Target: the DUF4406 domain-containing protein from Flavobacterium.

Target sequence: MSIKKIYIAGKVTGLPPQEVKDKFSTAQATIEKLGFEAVNPIEVVKDFDIPWDVAMRKCIKALADCDAILVLDDWNDSKVAKIEIRLAIVLELEIFYNKPDFMPVVDPNNKHYFII

Starting minibinder sequence: MISVEEFIKKVVKIAKNYPNFIIALIVEEEEDDGGSHVKVERLIIASKEEEPNTEEKIEELYDKIMEVAQ

The two are predicted to dock like this:
């Protein structure tokens, strides 16, 4: 299987910092238990005092080095997560959905990726 | 025959009975003489925490998921 690295995309802004850290750590543990390497943007951007554009550049570089993206269920409330998903589509990364109830239109000729 | 959407909905329902387990699926719809059906390309089951009956439950969960794909 060619998938080794999975980037985690989900809402950060507007949530309590500890809740964000726990959410992304839980997703990372899930990915690692399945035998993949997780790329957790909270760990990529360790210093929250840096400028937003510097933090975003670090995340974009990390995403570009991945084979896939895991889309957390709160992605639709996050401007950053939406940008990351659009980049993943352009880069032809595989897209894993965390909650199948939000699955997009199914194309019968496409592979579909789920973590449940 | 079952669509990918119907398949995944059934798997989610089964998974509620196995809260200690993580399921990764790679699937697609496959067409043949009998119409469309789900092809399970990859099924990975892992436990969230170690339990005495983990291996037995993985086999049970695997069998239930593959039965839905028939």
């Amino acid at each position: 299987m060619s998938i080794k690295k999975i980037y985690i995309a989900g809402k950060v802004t507007g949530l309590p910092p500890q809740e964000v850290k726990d959410k992304f750590s839980t997703a990372q543990a899930t990915i690692e238990k399945l035998g993949f390497e997780a790329v957790n943007p909270i760990e990529v951007v360790k210093d929250f005092d840096i400028p937003w554009d510097v933090a975003m550049r670090k995340c974009i570089k990390a995403l570009a080095d991945c084979d896939a993206i895991l889309v957390l269920d709160d992605w639709n409330d996050s401007k950053v997560a939406k940008i990351e998903i659009r980049l993943a589509i352009v880069l032809e990364l595989e897209i894993f959905y965390n909650k199948p109830d939000f699955m997009p239109v199914v194309d019968p000729n496409n592979k579909h990726y789920f973590i449940i | 025959m079952i669509s990918v959407e119907e398949f995944i909905k059934k798997v989610v329902k089964i998974a509620k009975n196995y809260p200690n387990f993580i399921i990764a699926l790679i699937v697609e719809e496959e067409e043949d003489d009998g119409g469309s059906h789900v092809k399970v390309e990859r099924l990975i089951i892992a436990s969230k925490e170690e339990e005495p009956n983990t291996e037995e439950k993985i086999e049970e969960l695997y069998d239930k998921i593959m039965e839905v794909a028939q």

Nothing here was measured; every structure and outcome is a computed prediction.

## Variant 1

Changing binder alanine 24 to leucine, isoleucine 44 to lysine and lysine 48 to glutamate reduced predicted binding relative to the starting design. Originally, Ala24 on the binder's first strand rested against target Leu34, Ile44 on the second strand touched target Leu34 and Phe36, and loop residue Lys48 hydrogen-bonded through its backbone to target Lys33. The variant could not be placed reliably, and no single edit could be blamed. The start remained the working design.

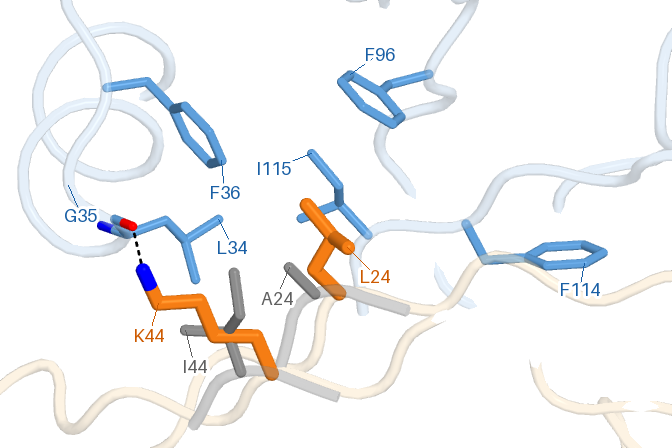
Alanine 24 to leucine and isoleucine 44 to lysine, with old side chains gray, new ones orange, and target residues including Leu34 and Phe36 blue. Dashes in these pictures mark polar contacts in a single prediction; the discussion ignores those that don't recur across predictions.

## Variant 2

With arginine 42 to lysine, isoleucine 44 to lysine and alanine 46 to valine on the binder, predicted affinity roughly matched the working design. Along the second strand, position 42 lost target Met1, Lys44 traded nonpolar packing for a hydrogen bond to the backbone of target Leu34, and Val46 reached target Leu34 as well as Lys33. Gains and losses may have cancelled, and the edits were not kept.

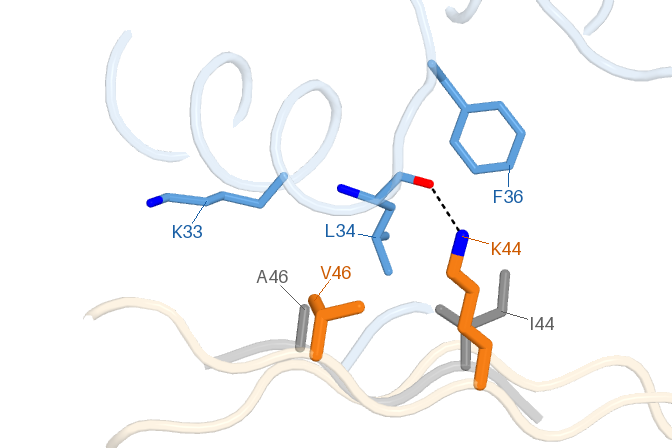
Alanine 46 to valine and isoleucine 44 to lysine, beside target Lys33, Leu34 and Phe36.

## Variant 3

Binder glutamate 41 to tryptophan was predicted to be strongly unfavorable and was dropped. Glu41, on the second strand, had formed a salt bridge with target Lys111. The lost charge or the bulky ring could have been responsible, but there was no dependable model of the complex to distinguish them.

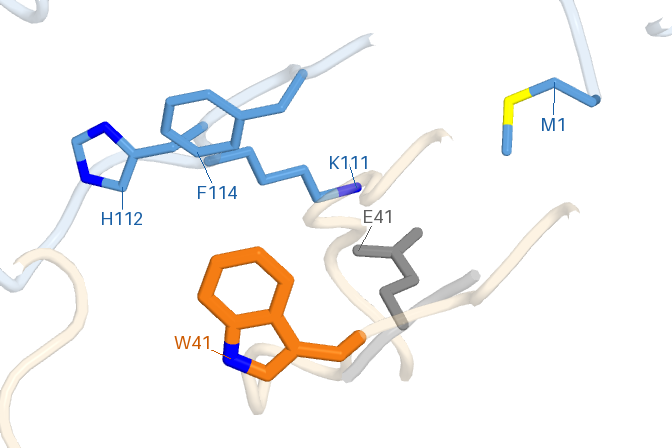
Glutamate 41 to tryptophan, overlaid on the earlier design's pose, near target Lys111 and His112.

## Variant 4

Editing binder alanine 24 to threonine, glutamate 28 to aspartate and alanine 46 to isoleucine weakened predicted binding. The original residues had touched target Leu34, Lys111 and Lys33, respectively. A hydroxyl beside the target's leucine may have been a poor match, but the variant's placement was uncertain and the edits could not be separated. None was retained.

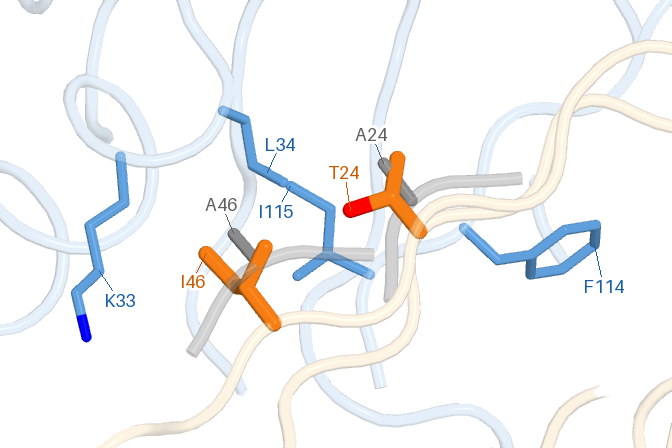
Alanine 24 to threonine and alanine 46 to isoleucine, near target Lys33 and Leu34.

## Variant 5

With leucine 25 to methionine, isoleucine 26 to asparagine and glutamate 49 to leucine on the binder, computed affinity decreased. Leu25 had paired its backbone with that of target Phe114, Ile26 had lain against target Met1 and Tyr113, and loop residue Glu49 had only grazed target Lys33. No convincing bound arrangement emerged. Polar asparagine may have removed useful packing beside the paired strands; the working design stood.

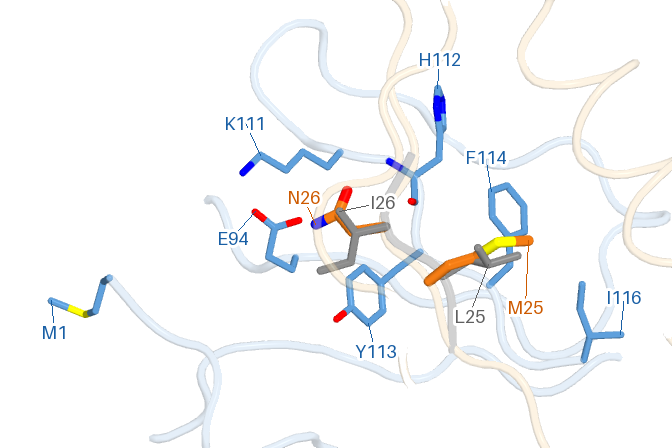
Leucine 25 to methionine and isoleucine 26 to asparagine, with target Met1, Tyr113 and Phe114.

## Variant 6

Binder glutamate 41 to leucine, isoleucine 44 to lysine and serine 47 to alanine were together predicted to be unfavorable, and were set aside. These second-strand edits replaced the salt-bridge partner of target Lys111, the side chain against target Leu34 and Phe36, and a residue brushing target Lys33. Without a trustworthy pose, the cause stayed unresolved.

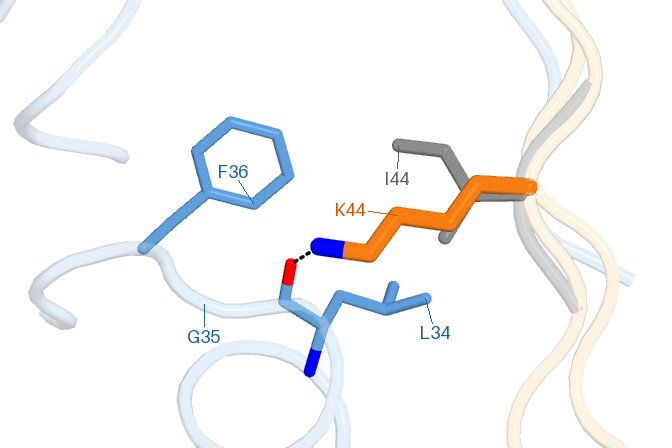
Isoleucine 44 to lysine, beside target Leu34, Gly35 and Phe36.

## Variant 7

Changing binder leucine 25 to alanine, isoleucine 44 to alanine and lysine 48 to glutamine lowered predicted binding, and none was carried forward. Positions 25 and 48 had bonded to target Phe114 and Lys33 through backbone atoms, which the replacements also possessed, yet the variant found no well-defined position. Shortening large nonpolar side chains may have weakened packing within the binder or against the target.

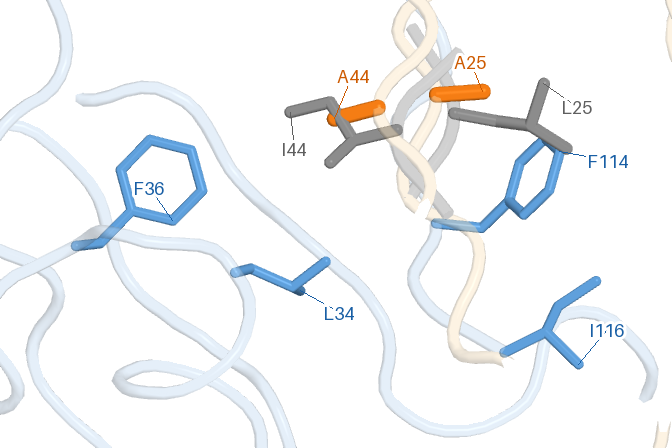
Leucine 25 to alanine and isoleucine 44 to alanine, with target Leu34, Phe36 and Phe114.

## Variant 8

With valine 4 to leucine on the binder, predicted affinity was about level with the working design. This first-helix position kept target Met103 and His112 but lost Phe114, while binder Glu29 gained a backbone hydrogen bond with target Asn110. The longer side chain brought no evident net benefit and was not adopted.

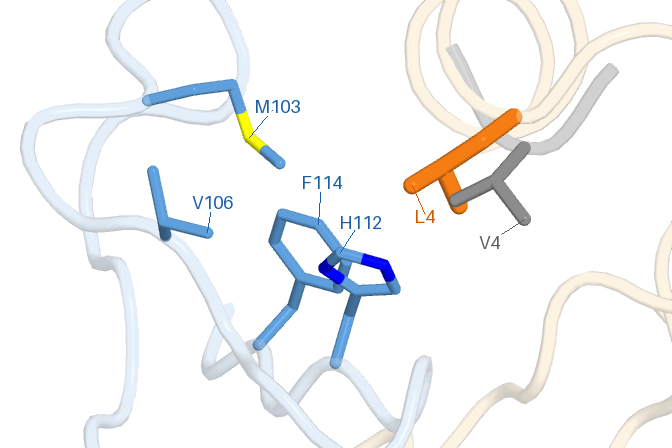
Valine 4 to leucine, among target Met103, His112 and Phe114.

## Variant 9

Changing binder alanine 24 to leucine alone improved predicted binding. Alanine had reached only target Leu34, whereas leucine also met Phe36, Phe96 and Ile115, apparently filling a hydrophobic pocket. Binder Glu29 gained a backbone hydrogen bond with target Asn110, and binder Val27 lost target Phe114. Leu24 entered the working design, and its success suggested that the accompanying edits had hurt variant 1.

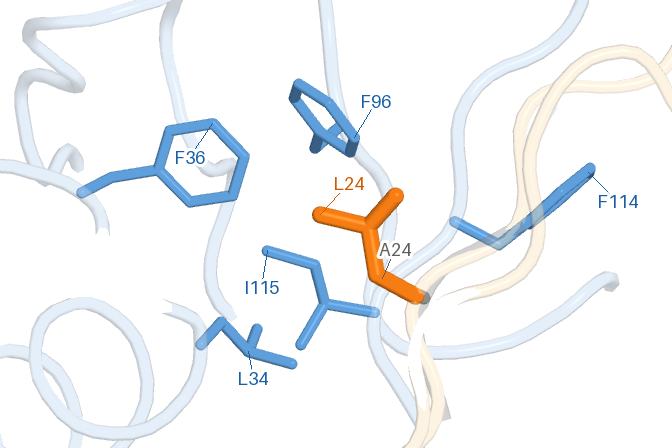
Alanine 24 to leucine, among target Leu34, Phe36, Phe96 and Ile115.

## Variant 10

Binder isoleucine 22 to threonine, leucine 24 to phenylalanine and isoleucine 26 to phenylalanine were computed to be unfavorable together. On the first strand, Thr22 lost target Lys33, Phe24 exchanged target Ile115 for Tyr113, and Phe26 stayed against Tyr113. Binder Val27 regained target Phe114, but Glu41 lost its salt bridge to target Lys111 and Ile44 left target Phe36. The larger rings may have shifted the binder's sheet. The edits were discarded.

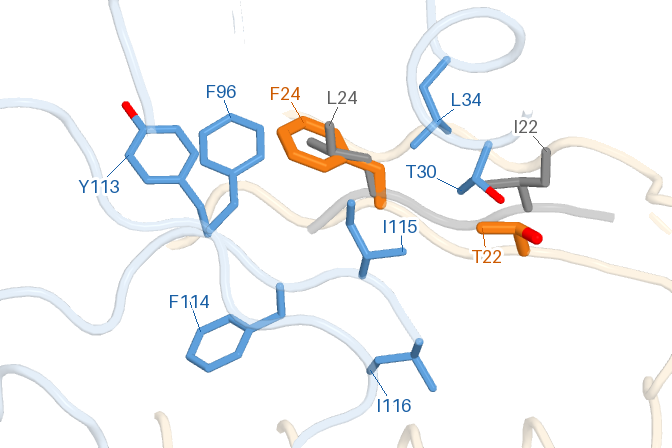
Leucine 24 to phenylalanine and isoleucine 22 to threonine, with target Thr30, Leu34, Phe96 and Tyr113.

## Variant 11

With lysine 48 to glutamate on the binder, predicted affinity fell sharply, so Lys48 stayed. Its hydrogen bond to target Lys33 had used the binder's backbone, and the variant gave no reliable complex. The contacts did not explain the loss, particularly as glutamate might have been expected to suit a nearby lysine.

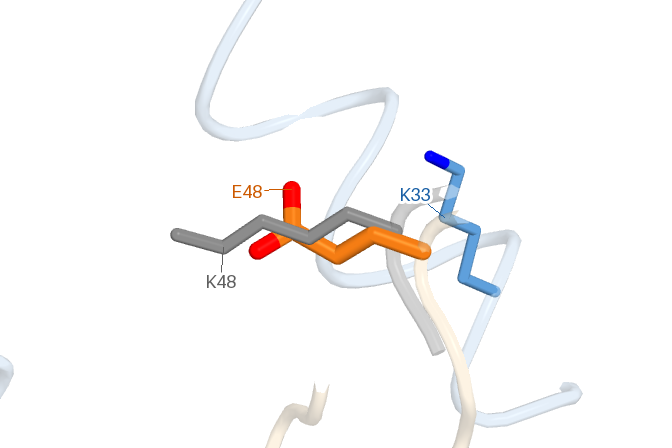
Lysine 48 to glutamate, beside target Lys33.

## Variant 12

Binder phenylalanine 21 to glutamine, isoleucine 22 to valine and leucine 24 to lysine were predicted to be highly unfavorable, and were rejected. Phe21 had skimmed target Ile116, Ile22 had sat against target Thr30, Lys33 and Leu34, and Leu24 had occupied the hydrophobic pocket. Burying a charge there was a plausible cost, though the edit was not isolated and the binder could not be positioned with confidence.

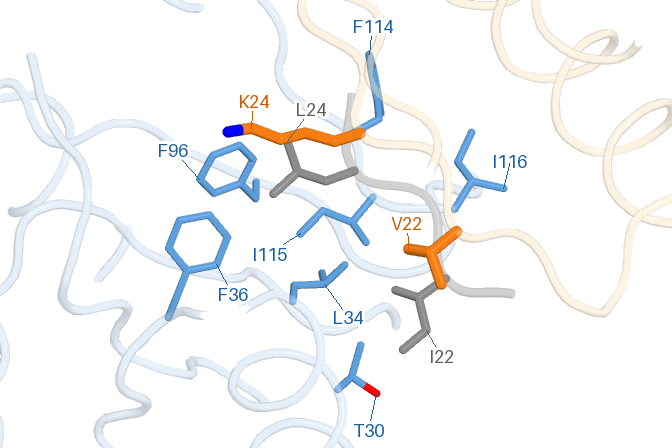
Leucine 24 to lysine and isoleucine 22 to valine, with target Thr30, Leu34, Phe36 and Phe96.

## Variant 13

Changing binder isoleucine 8 to valine, glutamate 41 to valine and alanine 46 to valine strengthened predicted binding, and all three joined the working design. Val8, in the first helix, kept target Pro100 and Phe114, and Val46 kept target Lys33 and Leu34. Val41 gave up the salt bridge to target Lys111, which was evidently dispensable here.

Binder Lys9 gained a salt bridge with target Asp101, although like-charged binder Glu5 also drew near it. Binder Leu24, Val27 and Ile44 lost target Ile115, His112 and Leu34, respectively. The helix may have settled more favorably, but no edit could be credited alone.

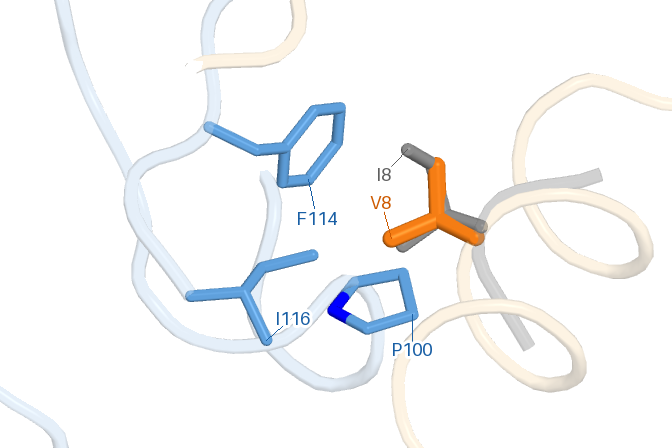
Isoleucine 8 to valine, with target Pro100, Phe114 and Ile116.

## Variant 14

With valine 8 to phenylalanine on the binder, modelled affinity decreased. The ring kept target Pro100 and Phe114 and added Tyr97, Asn98, Lys99 and Ile116. The binder's first strand also gained contacts, but Lys9 lost its salt bridge to target Asp101. The extra bulk may have displaced the helix, so touching more of the target did not mean fitting it better. Val8 was retained.

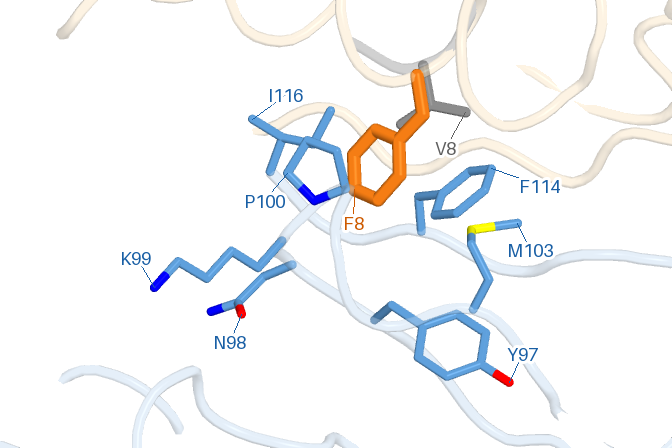
Valine 8 to phenylalanine, with target Tyr97 through Pro100, Phe114 and Ile116.

## Variant 15

Binder lysine 9 to arginine, glutamate 28 to lysine and serine 47 to leucine were very unfavorable in the prediction, leaving the working design unchanged. Lys9 had engaged target Pro100 and Asp101, Glu28 had lain against target Lys111, and Ser47 had scarcely reached target Lys33. Repulsion between the new Lys28 and target Lys111 was one possible cause, but no credible pose was available to check.

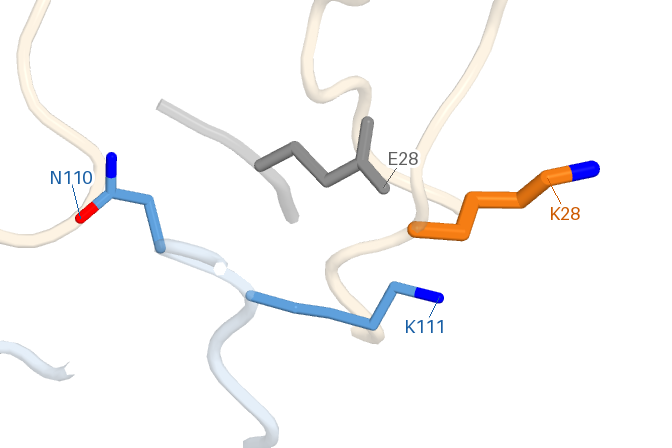
Glutamate 28 to lysine, overlaid on the earlier design's pose, near target Asn110 and Lys111.

## Variant 16

Changing binder isoleucine 44 to lysine improved predicted binding, and the edit was kept. By now Ile44 had no consistent target contact, whereas lysine hydrogen-bonded to the backbone of target Leu34. The same bond had appeared without a net gain in variant 2, perhaps because it then replaced existing packing or was offset by the other edits.

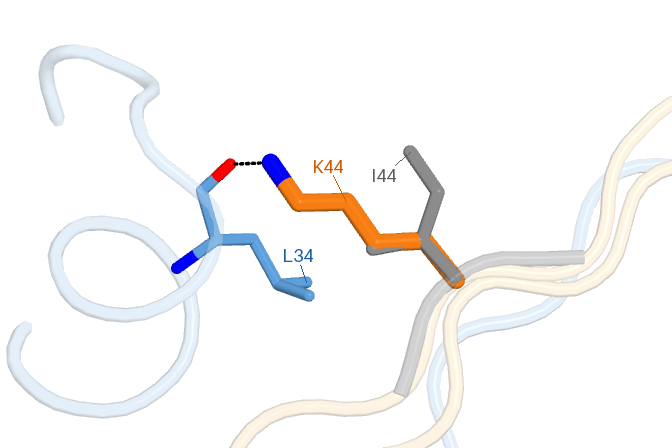
Isoleucine 44 to lysine, beside target Leu34.

## Variant 17

With lysine 48 to glutamate on the updated binder, predicted affinity decreased. This time the complex could be modelled, and the backbone hydrogen bond to target Lys33 persisted, so the contacts again offered no explanation. Longer-range electrostatics or the loop's shape may have mattered. Lys48 remained.

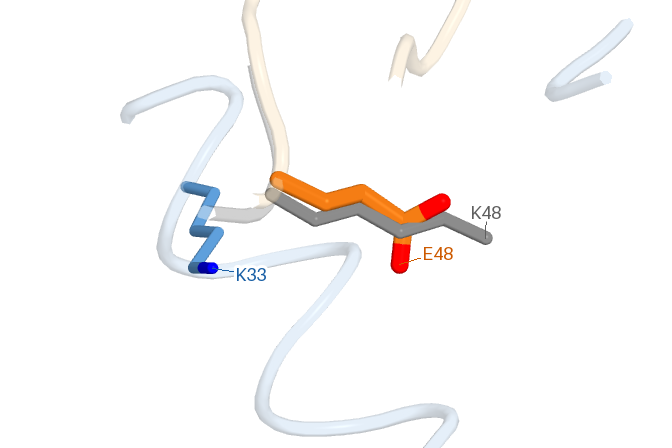
Lysine 48 to glutamate, with target Lys33.

## Variant 18

Binder lysine 9 to arginine, glutamate 30 to isoleucine and serine 47 to alanine were predicted to be favorable and were adopted. In the working design, Lys9 had touched target Pro100 but no longer bridged to Asp101; arginine did both. Position 30 stayed without a stable contact, and position 47 still only brushed target Lys33. Arginine's long reach and broad charged group offered a plausible explanation, although that edit was never tested alone and had not rescued variant 15.

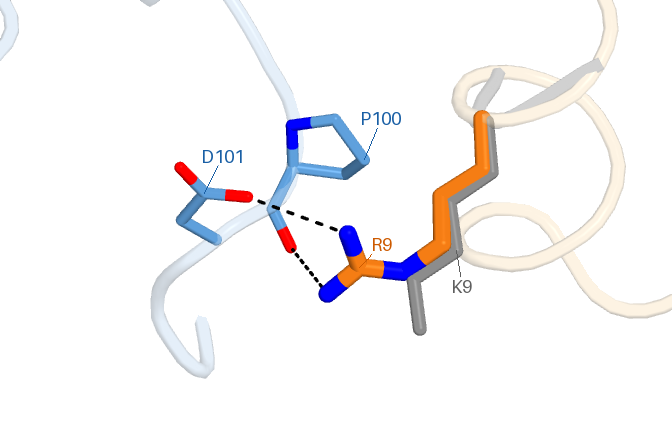
Lysine 9 to arginine, beside target Pro100 and Asp101.

## Resulting design

Variant 18 was the best overall, with a confidently modelled interface and far better predicted binding than the start. It carried the new residues Val8, Arg9, Leu24, Ile30, Val41, Lys44, Val46 and Ala47.

Final sequence: MISVEEFVRKVVKIAKNYPNFIILLIVEEIEDDGGSHVKVVRLKIVAKEEEPNTEEKIEELYDKIMEVAQ

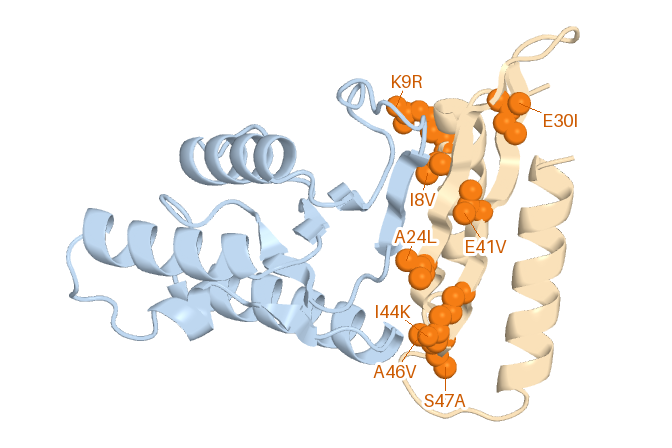
The whole final complex, with the target pale blue, the binder pale orange and side chains that differ from the start as orange spheres.

## What the predictions favored

The modelled interface rested on strand pairing, with the backbones of binder Ile23, Leu25, Val27 and Glu29 bonded to target Ile116, Phe114, His112 and Asn110. Alongside, binder Ile22 lay against the target helix and Ile26 against target Tyr113. Single edits supported leucine at binder position 24, in the pocket of target Leu34, Phe36 and Phe96, and, once its packing had lapsed, lysine at 44 to reach the target backbone. They also supported keeping Lys48.

On the binder helix, the predictions favored compact aliphatic residues, with valines at 4, 8, 11 and 12 covering target His112, Pro100, Phe114 and Ile116. A positive side chain at 9, facing target Asp101, and valine at 46, against target Lys33, had support only from combined edits.

The predictions disfavored phenylalanine at binder position 8, tryptophan at 41 and glutamate at 48. Less certainly, they argued against polar or charged residues at 24 and 26, aromatic rings at those positions, and a positive charge at 28 beside target Lys111.